Client: The target is an acyl-CoA synthetase from Dyella, possibly just one domain: MREPRVLGVQSDGSTCTLDLHLPRELAWFAGHFRDFPVLPGVVQLQWALAFGARHLGTPEACRQLEMLKFQRLLRPEDRVQLHLIWHVERRRLQFAYRQGELEFASGRFAWSQDHD

The starting design is a 66-residue minibinder: MSEELKKFLKKYEDELSEPEIEMIKKFVEKNPGVTSNLIFLLFEAIIEAEKNGEEDIDIEAYFKEE

In silico complex, binder last:
């Protein structure tokens, strides 16, 4: 099992909120780390990109990663919301993993125009 | 595979699971704009915090276009 269980999706064209459950059976918890299974940070980035592409039509590969923050660990059986905001004109996909007011991770993928 | 990725994996290969190693390789391969030394320093900082069971981590990174 490599993807979270999606319990609900709310989308309105430029925003998407996914209600996620992280089953203990996820491959990402095995061996990461020892007696303290946690969701790897790289997996959180990849999921945000994949769900953005799937639900908002954003590019599957990022060019830039801005304002990346990791504040709290996601663990087996956690319930968490992934909030996505696609800023079309600025070409930025903002993401945040939250439980209410409690933020676990956030950041912004960017696809800049060519620079002179 | 870039030299930076090789060095990172050599340092952490015994601490990371095969699915995670595969994910890191795929992420770096698919996202060449973020494969600078800064991304590997960020991955290292996150891994070290995760290893220590730190529930309140505060790791920030900015990746600038060069």
């Amino acid at each position: 099992m490599r993807e979270p269980r999606v319990l609900g999706v709310q989308s309105d064209g430029s925003t998407c909120t996914l209600d996620l459950h992280l089953p203990r059976e996820l491959a990402w918890f095995a061996g990461h780390f020892r007696d303290f299974p946690v969701l790897p940070g790289v997996v959180q980035l990849q999921w945000a990109l994949a769900f953005g592409a799937r639900h908002l039509g954003t590019p599957e590969a990022c060019r830039q990663l801005e304002m990346l923050k990791f504040q709290r660990l996601l663990r087996p059986e956690d319930r968490v919301q992934l909030h996505l905001i696609w800023h079309v004109e600025r070409r930025r996909l903002q993401f945040a993993y939250r439980q209410g007011e409690l933020e676990f991770a956030s950041g912004r993928f960017a696809w800049s125009q060519d620079h002179d | 595979m870039s030299e930076e990725l090789k060095k990172f994996l050599k340092k952490y290969e015994d601490e990371l699971s095969e699915p995670e190693i595969e994910m890191i390789k795929k992420f770096v391969e698919k996202n060449p704009g973020v494969t600078s030394n800064l991304i590997f320093l960020l991955f290292e900082a996150i891994i070290e915090a995760e290893k220590n069971g730190e529930e309140d981590i505060d790791i920030e990174a900015y990746f600038k276009e060069e």

How does it sit?

Consultant: All structures and binding changes here come from computation, not measurement. The binder's second and third helices cover the target's Trp28, His32, Phe33 and Val42. Its final stretch forms backbone hydrogen bonds along the target's Leu65 to Gln71.

Client: What does the replacement E65L, in helix 4, do?

Consultant: It is predicted to impair binding severely. The binder's Glu65 forms a salt bridge with the target's Arg63 and touches Gln64. Leucine cannot pair with that charge, which may be why no reliable pose emerges.

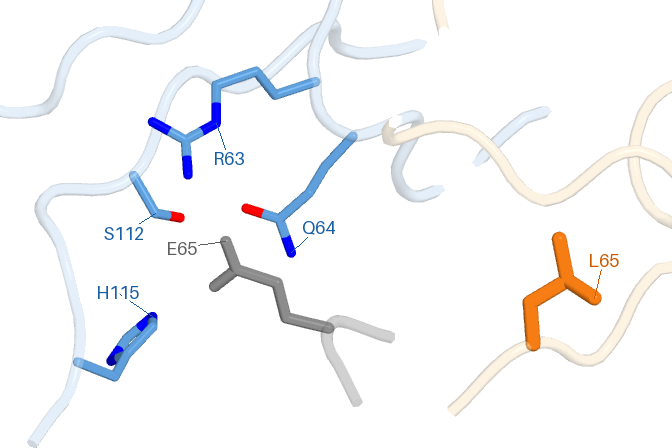
E65L (old side chain gray, new orange) overlaid on the earlier pose, with target Arg63 and Gln64 in blue. Throughout, dashed lines are the polar contacts of just the one model drawn; a bond that most other predictions lack is treated as absent in the text.

Client: And K51R, Y62F and F63Y together?

Consultant: This candidate is far less likely to bind, by the model. The original residues touch the target's Phe33, Met67 and Leu65, respectively. The replacements are conservative, yet the pose becomes uncertain, and none can be singled out.

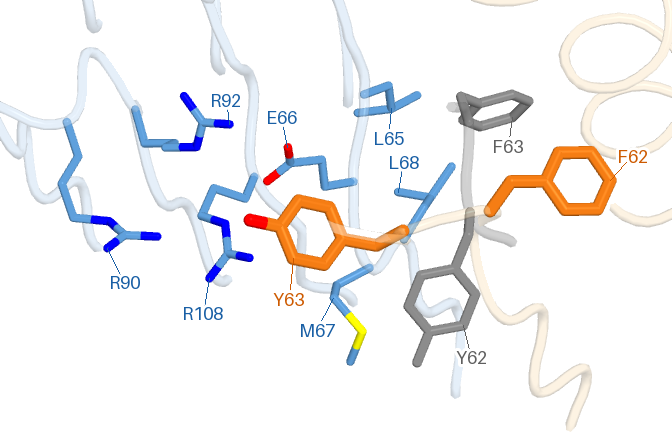
F63Y and Y62F overlaid on the earlier pose, near target Leu65 and Met67.

Client: What about E50R, in helix 3?

Consultant: Expect a weaker binder, with no dependable pose. The binder's Glu50 hydrogen-bonds to the target's His32 beside Phe33 and Val38. Arginine, longer and positive, probably cannot take over that bond.

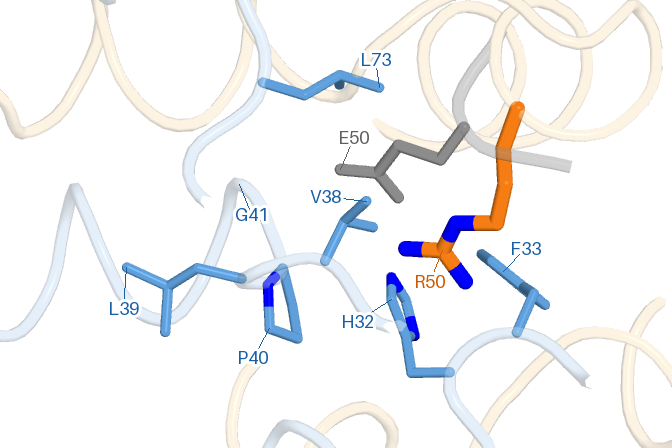
E50R overlaid on the earlier pose, near target His32 and Val38.

Client: I57L, in the loop before helix 4?

Consultant: That is predicted to improve binding, and becomes the running best. Leucine keeps isoleucine's contacts with the target's Phe70 and Gln71, backbone bond included, and adds Leu73. Branching farther from the backbone may extend its hydrophobic reach.

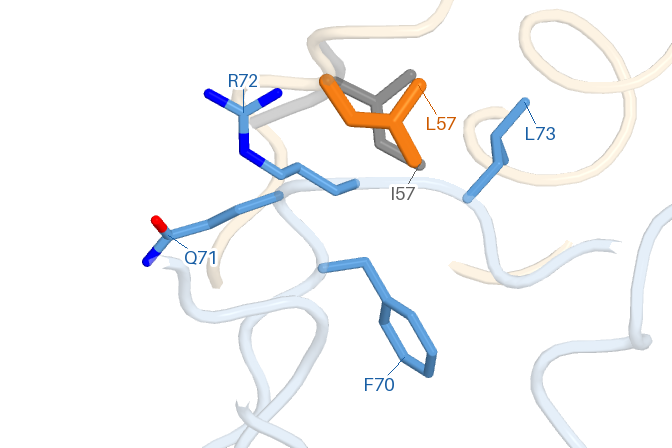
I57L beside target Phe70, Gln71 and Leu73.

Client: V34I, in the loop after helix 2?

Consultant: Predicted binding is about the same, so the running best stays. Despite its extra carbon, isoleucine meets the target's Gln64 and Leu65 just as valine does.

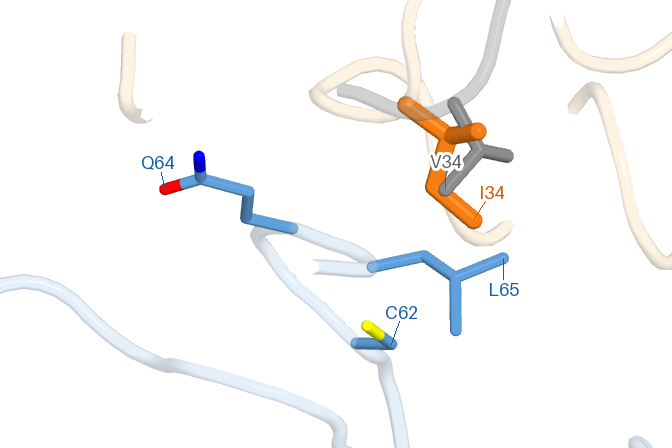
V34I beside target Gln64 and Leu65.

Client: Suppose V34I comes with E20I and L42I.

Consultant: This is expected to be a much stronger binder, and all three carry forward. The binder's Ile20 gives up glutamate's hydrogen bond to the target's His32 but still lies against it and Pro40, perhaps avoiding the cost of burying a charge. Ile34 now reaches the target's Cys62 and Arg63, while position 42 shifts from the target's Leu68 to Leu65. V34I alone does little, so the gain apparently needs one or both companions.

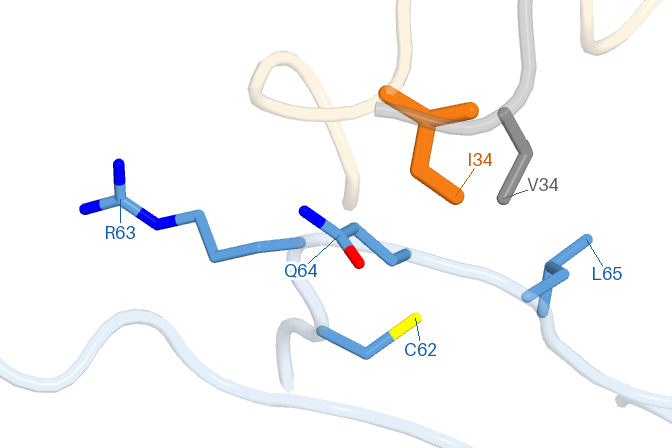
V34I beside target Cys62, Arg63 and Leu65.

Client: How about I34V, F43L and E50I?

Consultant: The model makes binding far less likely and offers no trustworthy pose. The binder's Phe43 rests on the target's Val42, and its Glu50 bonds to the target's His32 and Gly41 backbone. Isoleucine can form neither bond, though shrinking positions 34 and 43 may also matter.

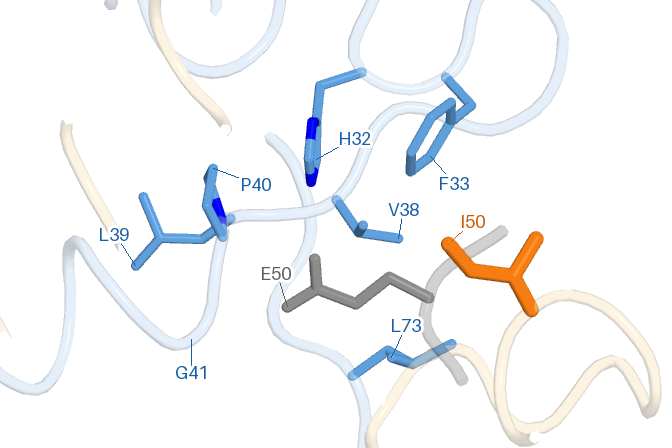
E50I overlaid on the earlier pose, near target His32 and Gly41.

Client: M23A, E60D and E66Q?

Consultant: Together they are predicted to improve binding, giving a new running best. In helix 2, Ala23 keeps methionine's contact with the target's Trp28 but drops Gln46, possibly making room, since the binder's Phe27 regains the target's Val42. Asp60 loses a hydrogen bond to the target's Met67 backbone, and position 66 has no lasting contact either way. The credit cannot be divided.

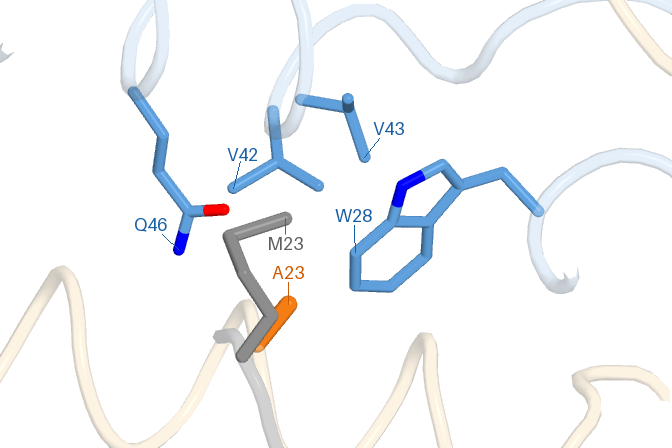
M23A beside target Trp28 and Gln46.

Client: What happens with E15D, I47V and E65A?

Consultant: A much weaker binder is expected. Before and after, binder positions 15 and 47 only graze the target's Phe33, and position 65 by now has no stable partner. The contacts don't explain this loss.

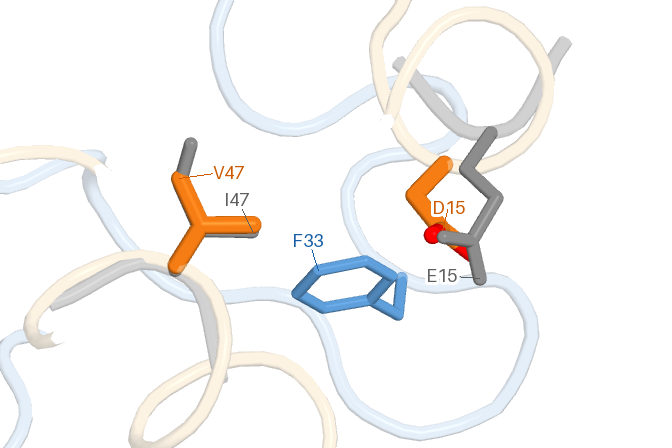
E15D and I47V near target Phe33.

Client: P19A, in helix 2?

Consultant: It leaves predicted binding essentially unchanged and is not kept. Alanine touches the target's Trp28 as proline does, so the ring seems dispensable.

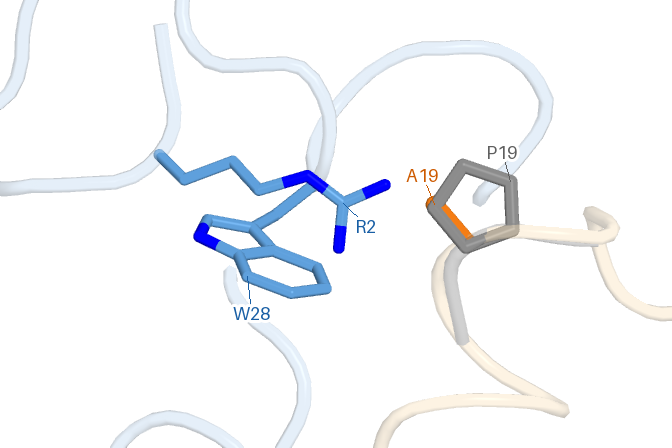
P19A near target Arg2 and Trp28.

Client: And F27H, I39R and D60L?

Consultant: They are predicted to impair binding greatly, leaving the pose unresolved. The binder's Phe27 lies among the target's Val42, Leu45, Leu49 and Leu65, a greasy patch that probably suits polar histidine poorly. Positions 39 and 60 make only glancing contact beforehand, but may share the blame.

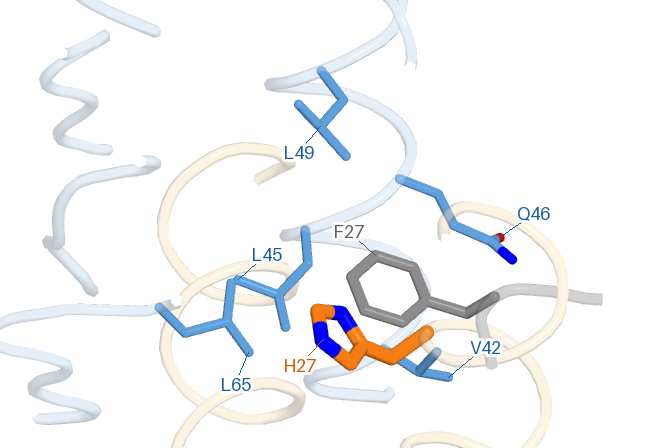
F27H overlaid on the earlier pose, near target Val42, Leu45 and Leu65.

Client: P19A with E50M and I59L?

Consultant: Binding is much less likely, by the model, and no convincing pose appears. P19A alone is tolerated, which points toward the others. Methionine cannot reproduce Glu50's bonds to the target's His32 and Gly41, and leucine may disturb Ile59's fit against the target's Leu68.

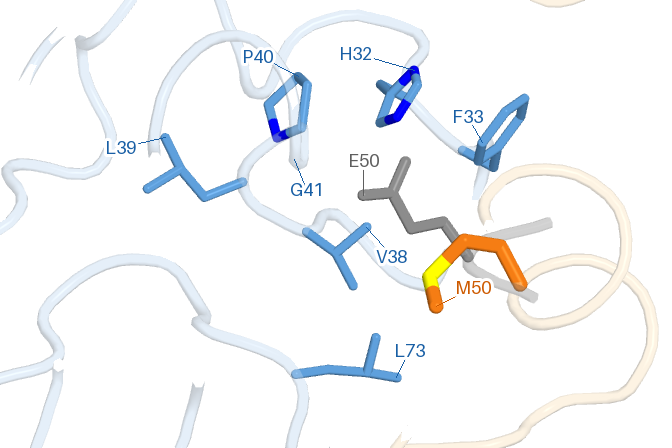
E50M overlaid on the earlier pose, near target His32 and Gly41.

Client: What of I46R, D56N and D58E?

Consultant: The predicted loss of binding is large. Arg46 still meets the target's Phe70, but brings charge where isoleucine is nonpolar. Asn56 loses aspartate's backbone bonds to the target's Phe70 and Gln71, and Glu58 loses the contact with its Lys69. That suggests the whole stretch loosens.

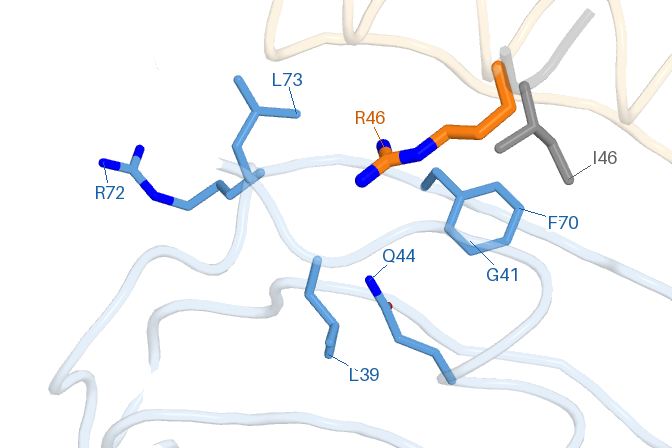
I46R near target Gly41 and Phe70.

Client: A23S, F27I and I42V?

Consultant: This candidate is expected to be a far weaker binder. Ser23 adds a hydrogen bond to the target's Gln46, and position 42 remains marginal. Ile27 keeps the target's Val42 but loses Leu45, Leu49 and Leu65, so the missing aromatic ring is a plausible cause.

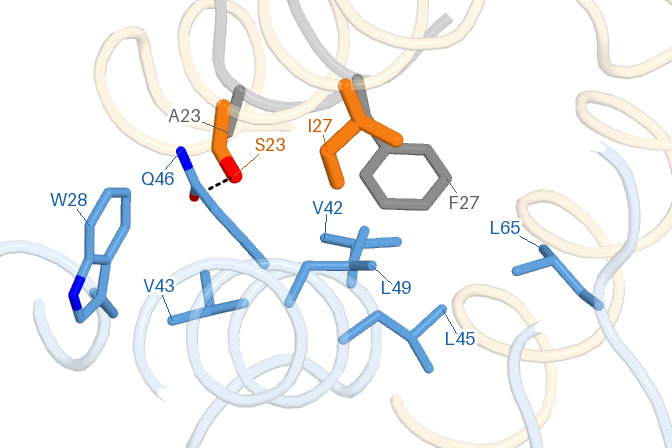
F27I and A23S near target Trp28, Val42 and Gln46.

Client: N31V, I34L and K51L?

Consultant: These are predicted to impair binding. In the binder's loop, Val31 trades asparagine's hydrogen bond to the target's Cys62 backbone for nonpolar contact, and Leu34 shifts from that cysteine to Gln64. Leu51 touches the target's Phe33 as lysine does. The lost bond may matter, but it is not isolated.

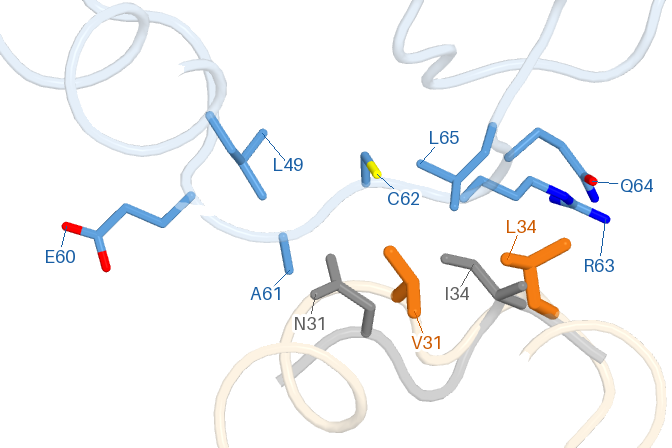
I34L and N31V beside target Cys62, Gln64 and Leu65.

Client: L57F?

Consultant: By the model, it is far less likely to bind. Phenylalanine keeps the backbone bond to the target's Phe70 but loses leucine's packing there. The rigid ring presumably fits badly.

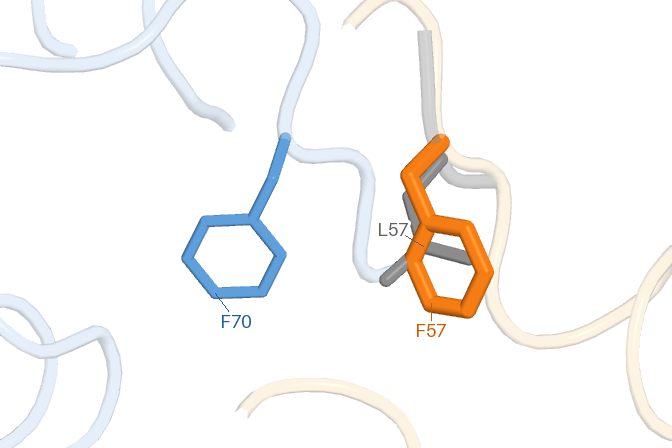
L57F beside target Phe70.

Client: How does I34F fare?

Consultant: It is expected to be a weaker binder. Phe34 adds the target's Arg63 and Gln64 to Cys62 and Leu65, but the binder's Phe27 loses touch with that leucine. The extra bulk may displace a more useful contact.

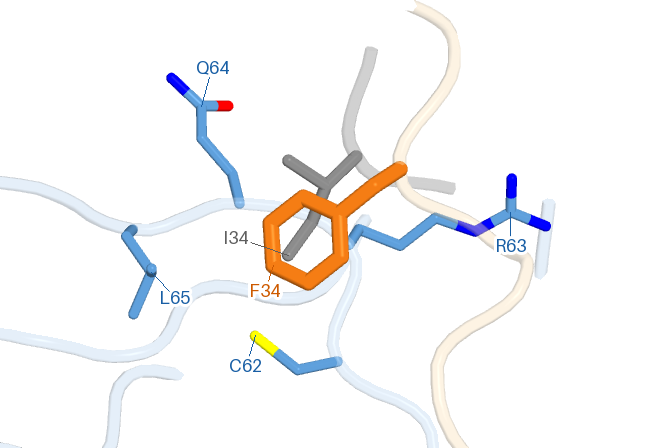
I34F beside target Cys62, Arg63, Gln64 and Leu65.

Client: And G33R, in the same loop?

Consultant: The model sees no real change in binding, so it is not adopted. Glycine hardly reaches the target, whereas arginine touches its Arg63 and Asp116. Repulsion between the arginines may cancel the added contact.

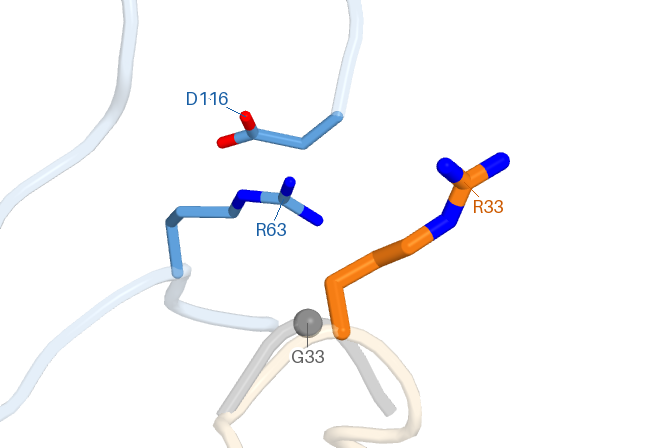
G33R near target Arg63 and Asp116.

Client: Which design is best overall?

Consultant: The one carrying E20I, M23A, V34I, L42I, I57L, E60D and E66Q. It has a confidently modelled interface and is predicted to bind far better than the start: MSEELKKFLKKYEDELSEPIIEAIKKFVEKNPGITSNLIFLIFEAIIEAEKNGEEDLDIDAYFKEQ

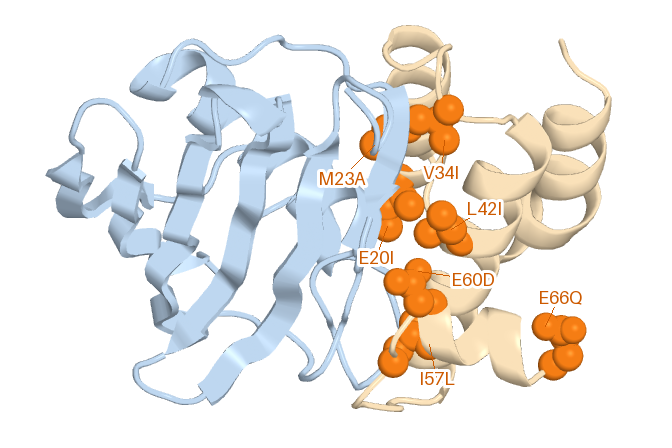
The final complex, target pale blue and binder pale orange, with changed side chains as orange spheres.

Client: So what does this target want from a binder?

Consultant: The predictions favor hydrophobic side chains of the right size, alongside specific hydrogen bonds. On the binder, that means phenylalanine at 27 against the target's Val42 and nearby leucines, leucine at 57 against its Phe70, and valine or isoleucine at 34. Glu50 should keep its bonds to the target's His32 and Gly41, and binder residues 56 to 59 their backbone pairing along the target's Leu68 to Gln71.

Evidence from combined replacements is less certain, but supports the binder's Ile20, Ala23, Asn31, Phe43 and Ile46. The predictions disfavor aromatic bulk at 34 or 57, arginine or nonpolar residues at 50, and probably removing Glu65 or putting polar groups on the hydrophobic face. Extra contacts alone do not make a better predicted binder.